# Side-chain replacements in an antibody against a transposase zinc-binding domain protein

The starting design is an antibody Fv modelled against a transposase zinc-binding domain-containing protein from Pirellulaceae. It sits across the target's strands, with VH also reaching a helix and a loop near the C-terminus. All structures and outcomes here come from computation on predicted complexes, and none was measured.

Target: MNVPTASLAAASDAMQQLNQQLNHLQRSIRQAIEAYLHSMVGQSFGTVAENQQFVRSVQALLESHGLRVRCPECGHPAILRCSRSRGSVGGVFVFDHYIQGRRTFHGGGSTLPKVSVIAKPARRSASAAS

Starting design: VH: QVQLQESGPGLVKPSETLSLTCTVSGFNLSGYYWHWVRQAPGKGLEWLGVINSGGETWYNTPFTSRLTISVDTSKNQFSLKLSSVTAADTAVYYCARDDFGGFDHWGQGTLVTVSS VL: EIVLTQSPDFQSVTPKEKVTITCRASQSVESELHWYQQKPDQSPKLLIKHATTLESGIPSRFSGSGSGTDFTLTINSLEAEDAATYYCQQGYLYPFTFGQGTKLEIK

A model of the two together, with the target as the first chain:
């Protein structure tokens, strides 16, 4: 027989198996990205511009896979950024996020920090914070 | 350098949806916050809302039921939709880049008139 | 919501004089207060960020001071091209808000 006939139950089982495979791949992607970022801890590329370009590339990579940085100080999702600082030629690395509507910055080290990577959370509205 | 440009219809009928797009060139959206601000003729500046490159949004309180901001990273664009418009929504609409809370780059602005 | 109140609403000023514009916040915004210049039919232009930091490319006659709730924009030795409307904006707490504006005219 060359035309498949599938019961609803068989189609549902195949979909569950596909979902399990996709979840495994997503975990593997997250782990690979975390391993890369861990290997970069303590680095600086020497200028604010280069450090800013690097963290923008990290953010683009994470976003293309539905991932976010988790702030190590508060656990909230954050954007890793590099800010100018008079005390550092390469600037400082900060975790830029909103906590109950307040723009909050954590971090402030002159070299790349250790970061955790998490799945992107559900969409939020500014009205929920006021 | 970084350039922002608003585009969309300049005339919208009452009760319809105002739809605008901000195209960003010379800079990738990733890792920044992107805002919409408007200015009614002869009036001051009014913050509407913000989206980050990952799609998280915050809206000013009066607009929570009518405003949707979205991002398309593949086109390097973010967009605004404001439903159920009235004459009070007539304004110049600006898109802007947020750099640590201040708006360091603005689009040229586009006038949207709400009239039948 | 944080209300920003500017003073004065309007000022007519002779060239080369010192101009002071104030912005008062309804609650502390720490140093997250920014100043903009807007000329007719133009987009706002960032002048001062984080209360005191002059934006690159802005003339040194502009300066900002203050923290918490009371902030000041100063223009030393006003130039003709400084005729514009000036806005303060807080970037501390969503919703971000602007002052009502201060219009400067040259006599």
């Amino acid at each position: 027989m060359n035309v498949p006939t599938a019961s609803l139950a068989a189609a549902s089982d195949a979909m569950q198996q596909l979902n399990q495979q996709l979840n495994h791949l997503q975990r593997s992607i997250r782990q690979a990205i975390e391993a890369y970022l861990h290997s970069m801890v303590g680095q600086s590329f020497g200028t604010v511009a280069e450090n800013q370009q690097f963290v923008r590339s990290v953010q683009a990579l994470l976003e293309s896979h539905g991932l976010r940085v988790r702030c190590p100080e508060c656990g909230h999702p954050a954007i890793l950024r590099c800010s100018r600082s008079r005390g550092s030629v390469g600037g400082v690395f900060v975790f830029d996020h909103y906590i109950q509507g307040r723009r909050t910055f954590h971090g402030g080290g002159s070299t790349l920090p250790k970061v955790s990577v998490i799945a992107k959370p559900a969409r939020r509205s500014a009205s929920a914070a006021s | 350098q970084v350039q922002l440009q608003e585009s969309g219809p300049g005339l919208v009928k009452p009760s319809e949806t105002l739809s605008l797009t901000c195209t960003v060139s010379g800079f990738n959206l990733s890792g920044y916050y992107w805002h919409w601000v408007r200015q009614a003729p002869g009036k001051g500046l009014e913050w509407l809302g913000v989206i980050n490159s990952g799609g998280e949004t915050w809206y000013n309180t009066p607009f929570t039921s009518r405003l949707t901001i979205s991002v398309d990273t593949s086109k390097n664009q973010f967009s605004l939709k404001l439903s159920s418009v009235t004459a009070a929504d007539t304004a110049v609409y600006y898109c802007a880049r947020d750099d640590f809370g201040g708006f360091d780059h603005w689009g040229q602005g586009t006038l949207v008139t709400v009239s039948s | 919501e944080i209300v920003l109140t500017q003073s004065p609403d309007f000022q007519s000023v002779t060239p080369k004089e010192k101009v002071t514009i104030t912005c008062r916040a309804s609650q502390s915004v720490e140093s997250e207060l920014h100043w903009y210049q807007q000329k007719p039919d133009q987009s706002p232009k960032l002048l001062i960020k984080h209360a005191t930091t002059l934006e690159s490319g802005i003339p040194s006659r502009f300066s900002g001071s203050g923290s918490g709730t009371d902030f000041t924009l100063t223009i030393n030795s006003l130039e003709a091209e400084d005729a514009a409307t000036y806005y303060c904006q807080q970037g501390y707490l969503y919703p971000f808000t602007f002052g009502q504006g201060t219009k400067l005219e040259i006599k």

Numbering is sequential along each chain. Binder residues are marked VH or VL, and unmarked residues belong to the target.

The site is rich in arginine. VH Glu56 pairs with Arg68 and Arg124, VH Asp98 with Arg103, VH Asp99 with Arg81, and VL Glu30 with Arg102. Among these salt bridges, VH Tyr33 and VH Phe100 lay their rings on the strands.

## Trial 1: VL Y94S

VL Tyr94, in CDR-L3, packs against target Tyr98 and hydrogen-bonds to it, while its backbone bonds to that of Gly101. With serine here, the design scores above the start and becomes the baseline.

The backbone bond survives. VL Phe96 now rests against Tyr98, and VH Phe100 gains contact with Cys82. Removing the bulky ring probably lets neighbouring side chains settle closer to the target.

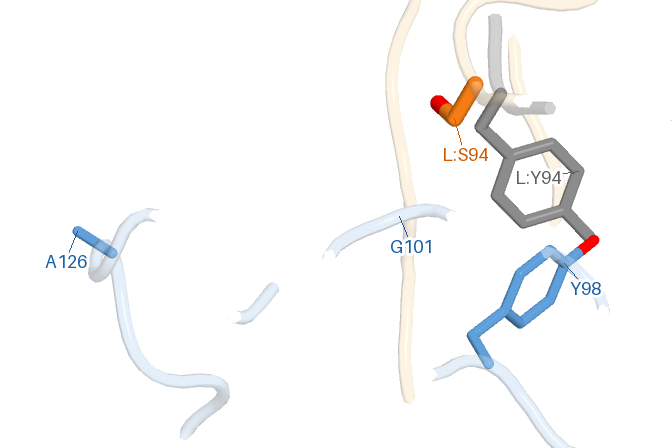
VL Y94S beside target Tyr98 and Gly101, with the old side chain gray, the new one orange and target residues blue. In every panel, a dashed line is a polar contact in that particular model; some don't hold up in repeat predictions, and the text doesn't count them.

## Trial 2: VH S30R + VH E56L

In the baseline, VH Ser30 of CDR-H1 touches Ala60 and hydrogen-bonds to Glu63 on the helix, and VH Glu56 of CDR-H2 pairs with Arg68. Replacing them with arginine and leucine is predicted to impair binding severely.

The variant cannot be placed reliably on the target. Leucine cannot form the salt bridge, and arginine may crowd the helix, but this trial does not separate the two effects.

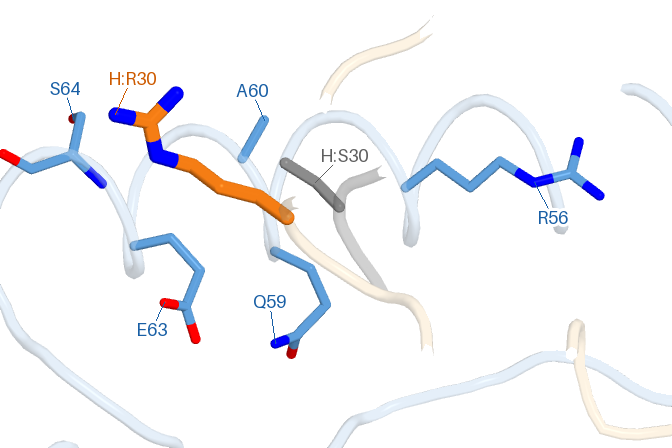
VH S30R near target Gln59, Ala60 and Glu63.

## Trial 3: VH E56V

Here VH Glu56, the partner of Arg68, is replaced alone, by valine. The variant ranks far worse than the baseline.

Again no dependable pose emerges. The likely cost is the loss of a carboxylate beside Arg68, which could also account for the previous result.

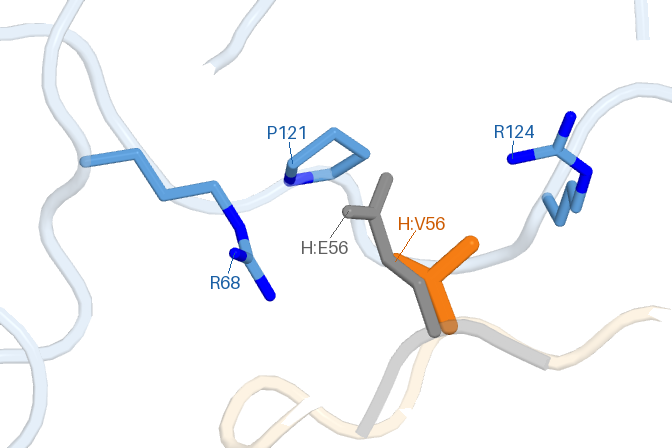
VH E56V laid onto the baseline pose, near target Arg68, Pro121 and Arg124.

## Trial 4: VH Y33G + VH T57I

VH Tyr33, in CDR-H1, lies against Ile79, Tyr98 and Arg103, whereas VH Thr57, in CDR-H2, has no steady contact in the baseline. With glycine and isoleucine in their places, the design is much less likely to bind, by the model.

Its position on the target is uncertain. Losing a ring that spans several strand residues seems the likelier cause, although neither replacement is tested alone.

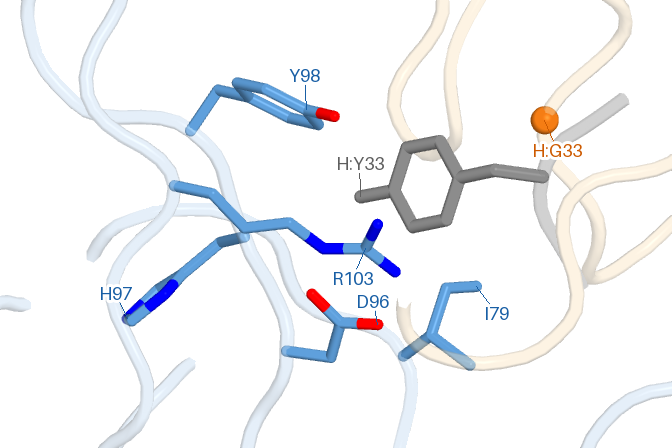
VH Y33G facing target Ile79, Tyr98 and Arg103.

## Trial 5: VH G31Y

VH Gly31, in CDR-H1, only grazes Gln59, Glu63, Ile79 and Arg81. A tyrosine here scores far below the baseline.

The new residue packs against Val55, Arg56 and Arg81, and hydrogen-bonds to Arg81 and the backbone of Cys82. However, VH Ser30 and VH Ser53 lose their hydrogen bonds to Glu63, and VH Gly54 loses its bond to Lys120. Fitting the ring in appears to cost more in the surrounding polar network than it gains locally.

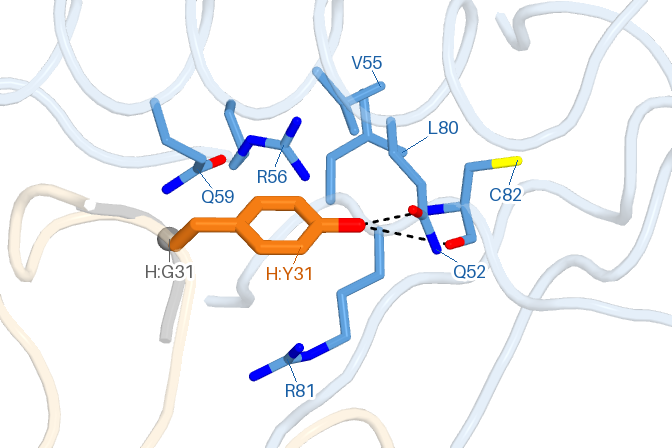
VH G31Y among target Val55, Arg56, Arg81 and Cys82.

## Trial 6: VH G101E

VH Gly101, in CDR-H3, makes only glancing contact with Arg103. The glutamate variant is expected to be a much weaker binder than the baseline.

The prediction yields no trustworthy pose. Although an acid might seem to suit the nearby arginine, the loop may lack room for a side chain or need glycine's backbone flexibility.

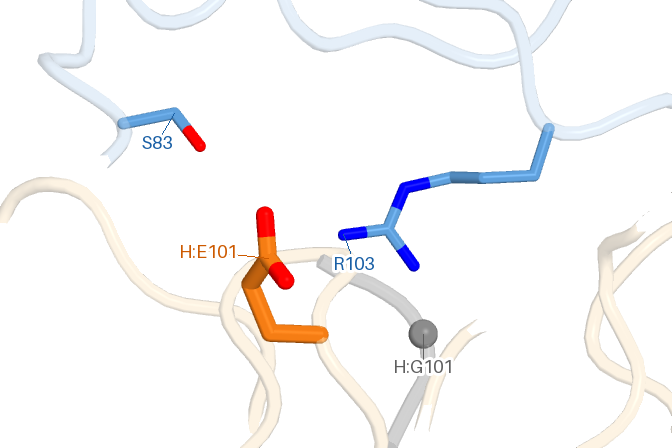
VH G101E laid onto the baseline pose, near target Ser83 and Arg103.

## Trial 7: VH N52D + VH G54D

Two CDR-H2 residues become aspartate: VH Asn52, which brushes Ile79, and VH Gly54, whose backbone hydrogen-bonds to Arg68 and Lys120. The pair ranks worse than the baseline.

VH Asp54 forms salt bridges with Arg68 and Lys120 but also sits near the negative Glu63, and VH Asp52 finds no steady partner. The pose shifts. Some contacts appear elsewhere, while VH Ser30 leaves Ala60 and Glu63 and VH Tyr32 leaves Arg81. Repulsion from Glu63 may drive that movement.

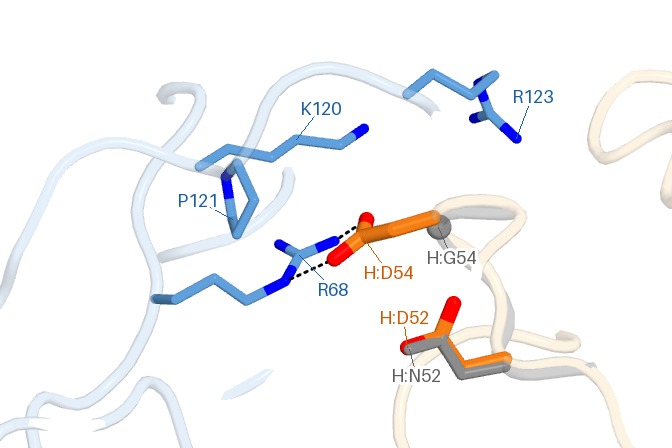
VH N52D + VH G54D near target Arg68 and Lys120, with the baseline binder laid onto the new pose.

## Trial 8: VH G31Y + VH E56D

Tyrosine again replaces the lightly engaged VH Gly31, while VH Glu56, paired with Arg68, shortens to aspartate. This combination scores below the baseline.

The tyrosine makes the same contacts as before, and VH Asp56 keeps the salt bridge. The hydrogen bonds to Glu63 and Lys120 survive this time, though VH Tyr32 loses its packing on Arg81. The penalty is smaller than for VH G31Y alone, suggesting that the shorter acid helps the interface accommodate the ring.

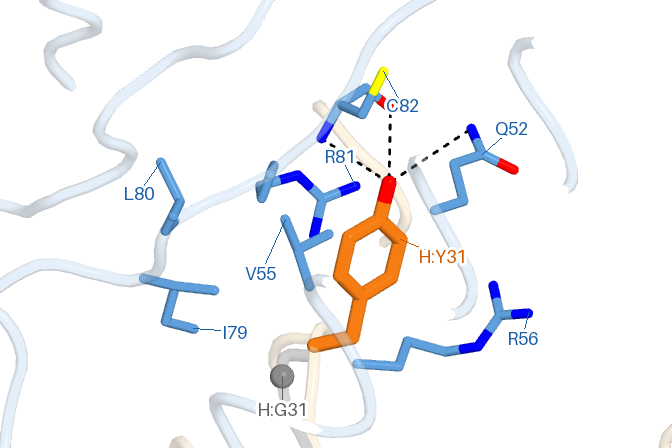
VH G31Y near target Val55, Arg56, Ile79 and Arg81.

## Trial 9: VL E32L

VL Glu32, in CDR-L1, scarcely reaches Phe105 on a target strand. Leucine in its place is predicted to improve binding, and it joins VL Y94S in the baseline.

VL Leu32 packs against Phe105. A hydrophobic side chain probably suits this aromatic surface better than a carboxylate, which is costly to shield from water.

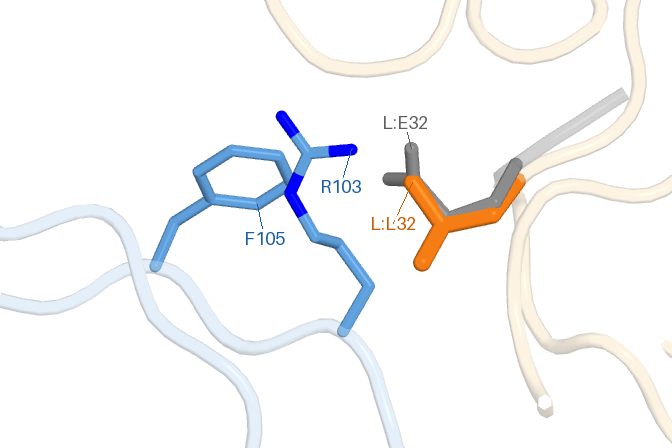
VL E32L beside target Arg103 and Phe105.

## Trial 10: VH N52D + VL Y92L

VH Asn52, marginally in contact with Ile79, again becomes aspartate. Leucine replaces VL Tyr92 of CDR-L3, which lies along Arg102 and shares a backbone hydrogen bond with Arg103. The design ranks better, and both replacements enter the baseline.

VH Asp52 now forms a salt bridge with Arg68, while VL Leu92 keeps both the packing and the backbone bond. The new charge pair is a plausible source of the gain, but neither replacement is isolated, and the same aspartate made no such bridge in trial 7.

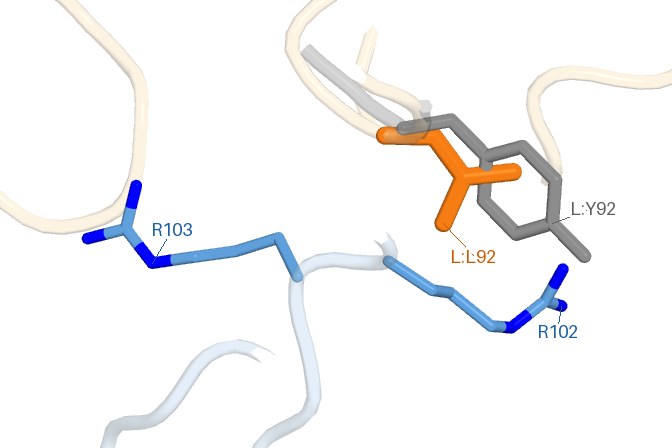
VL Y92L alongside target Arg102 and Arg103.

## Trial 11: VH W58R + VH G101E

Arginine replaces VH Trp58, which rests on Tyr98 from CDR-H2, and glutamate again replaces VH Gly101 at the fringe of Arg103. By the model, this variant is far less likely to bind than the baseline.

VH Arg58 touches target Tyr98 and Gly101, but the glutamate makes no lasting contact. VH Tyr32 loses Arg81, and VH Phe100 loses Cys82. Given trial 6, the glutamate could explain the drop, leaving the arginine's effect unresolved.

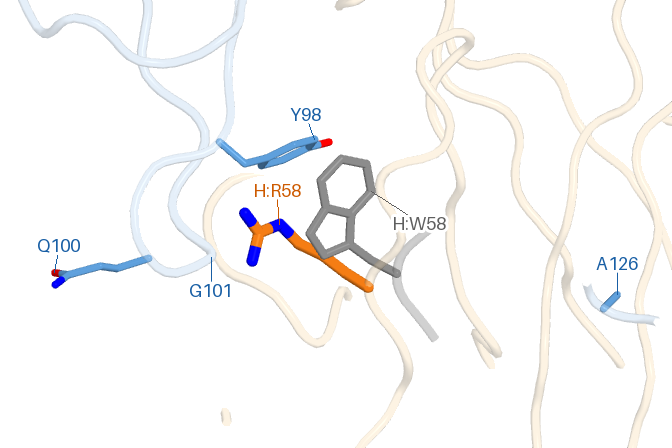
VH W58R near target Tyr98, Gln100 and Gly101.

## Trial 12: VL G91Q

VL Gly91, in CDR-L3, lies just within reach of Arg103. With glutamine here, the design is expected to be a weaker binder than the baseline.

The glutamine only skims Tyr98 and Arg103. Elsewhere, VH gains hydrogen bonds to Arg56 and Arg81, but VH Tyr32 and VH Phe100 lose their packing on Arg81 and Cys82, respectively. The added bulk may disturb how the VH loops sit.

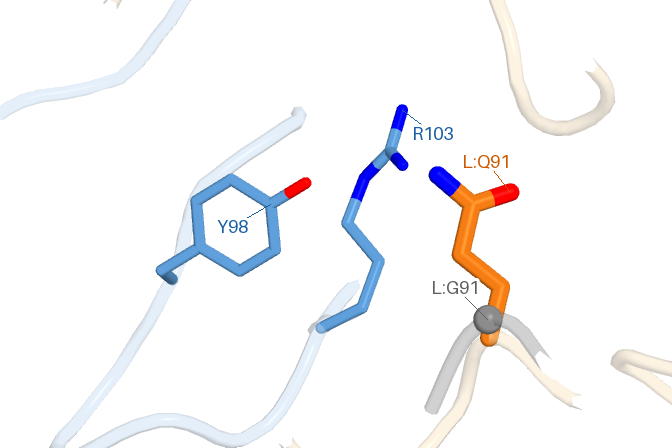
VL G91Q near target Tyr98 and Arg103.

## Trial 13: VH T57S

VH Thr57 lightly touches Arg124, Ser125 and Ala126 in the target's C-terminal loop. Serine scores about level with the baseline and is not carried forward.

It remains in faint contact with Arg124 and Ser125, so threonine's extra methyl group seems to contribute little.

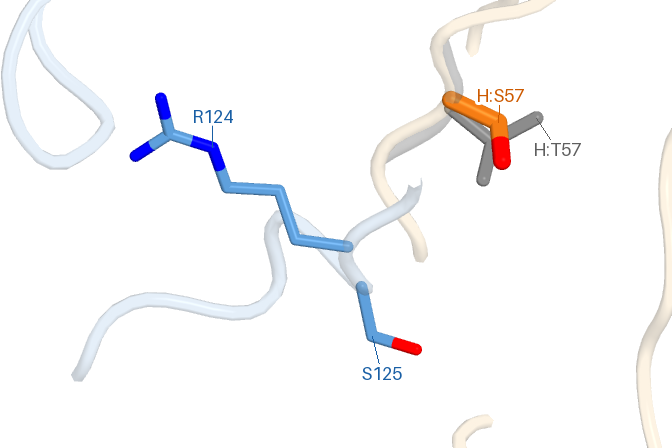
VH T57S beside target Arg124 and Ser125.

## Trial 14: VL L93D

VL Leu93, in CDR-L3, packs against Arg102. An aspartate here ranks about the same, and the baseline keeps leucine.

VL Asp93 trades the packing for a salt bridge with the same residue. Arginine offers both a hydrocarbon stem and a charged tip, and here the two kinds of contact appear similarly useful.

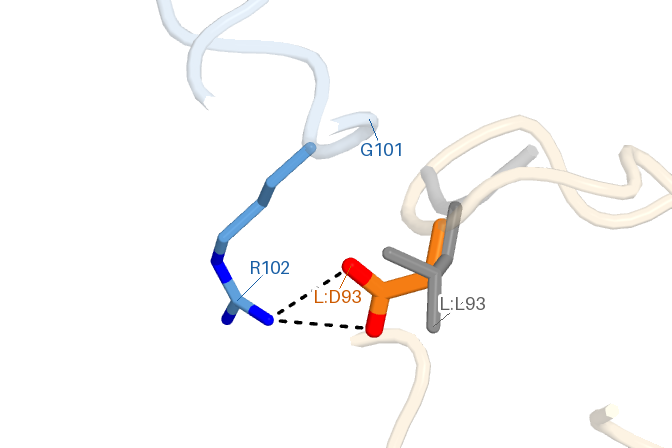
VL L93D beside target Gly101 and Arg102.

## Trial 15: VH D98L

VH Asp98, in CDR-H3, forms a salt bridge with Arg103. Replacing it with leucine is predicted to impair binding greatly.

The model cannot settle on a reliable pose. Leucine presumably leaves Arg103 without its countercharge in the middle of the interface.

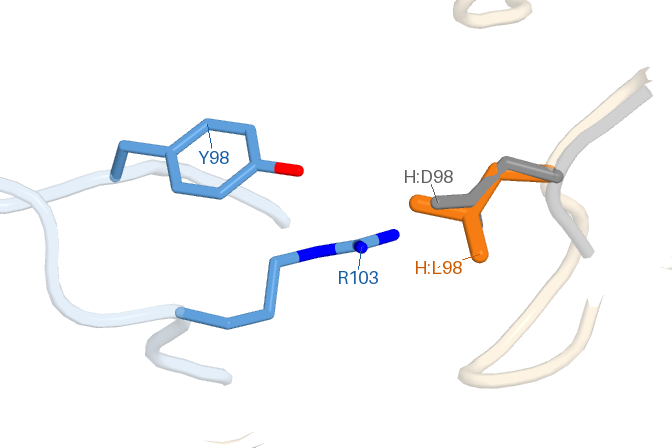
VH D98L laid onto the baseline pose, near target Tyr98 and Arg103.

## Trial 16: VH Y33K + VH G54K

Lysine replaces both VH Tyr33, which covers Ile79, Tyr98 and Arg103, and VH Gly54, whose backbone bonds to Lys120. The variant scores far below the baseline.

Its placement is too uncertain to assign contacts. Positive charges near Arg103 and Lys120 are probably repelled, and the aromatic packing is lost as well, but either replacement could be responsible.

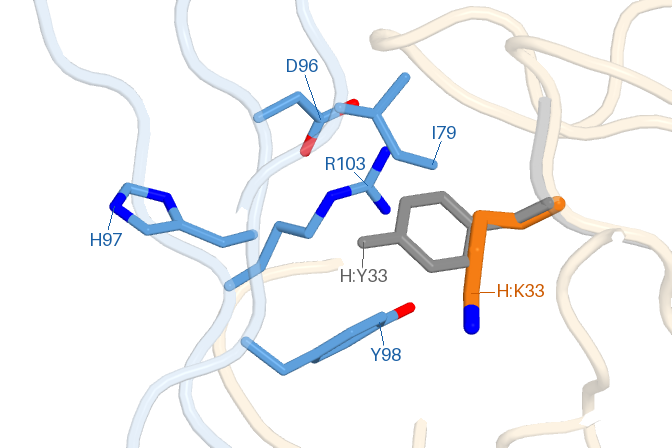
VH Y33K laid onto the baseline pose, facing target Ile79, Tyr98 and Arg103.

## The final design

The best design in the series is that of trial 10, carrying VH N52D + VL E32L + VL Y92L + VL Y94S. It ranks far better than the start, and its interface is predicted with confidence.

Final design: VH: QVQLQESGPGLVKPSETLSLTCTVSGFNLSGYYWHWVRQAPGKGLEWLGVIDSGGETWYNTPFTSRLTISVDTSKNQFSLKLSSVTAADTAVYYCARDDFGGFDHWGQGTLVTVSS VL: EIVLTQSPDFQSVTPKEKVTITCRASQSVESLLHWYQQKPDQSPKLLIKHATTLESGIPSRFSGSGSGTDFTLTINSLEAEDAATYYCQQGLLSPFTFGQGTKLEIK

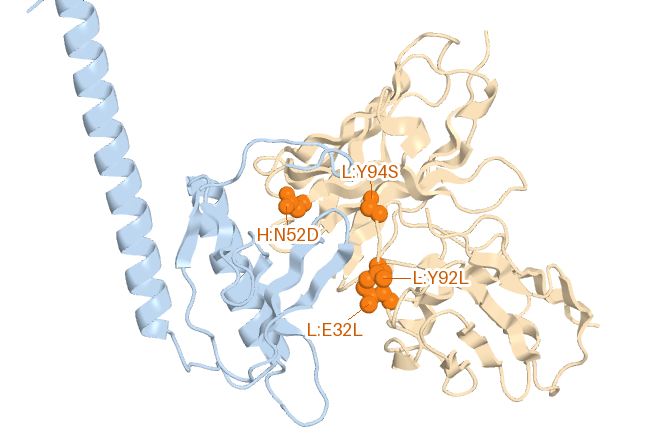
The final complex, with the target pale blue, the binder pale orange and side chains that differ from the start as orange spheres.

## What this target wants from a binder

The predictions favor acids placed directly against the target's arginines: VH Asp98 at Arg103, VH Asp99 at Arg81, VH Asp52 at Arg68 and VL Glu30 at Arg102. Of these, only VH Asp98 is tested alone. An acid at VH 56 is also favored while VH 52 is asparagine, although its salt bridge is absent from the final model.

They also favor hydrophobic cover over the strands: VH Tyr33 on Ile79 and Tyr98, VH Trp58 and VL Phe96 on Tyr98, and VH Phe100 and VL Leu32 on Phe105. CDR-L3 holds target Gly101 and Arg103 through backbone bonds, with a small serine preferred to tyrosine at VL 94. There is some latitude at VL 93, which takes leucine or aspartate, and at VH 57, which takes threonine or serine.

The predictions disfavor swapping a salt-bridging acid for a hydrophobic residue. Every variant that removes the VH Tyr33 ring, or puts a bulky or charged side chain on the glycines at VH 31, VH 54, VH 101 or VL 91, also ranks worse. New contacts appear to help most when they leave the neighbouring ones intact, particularly those with Glu63 and Arg81.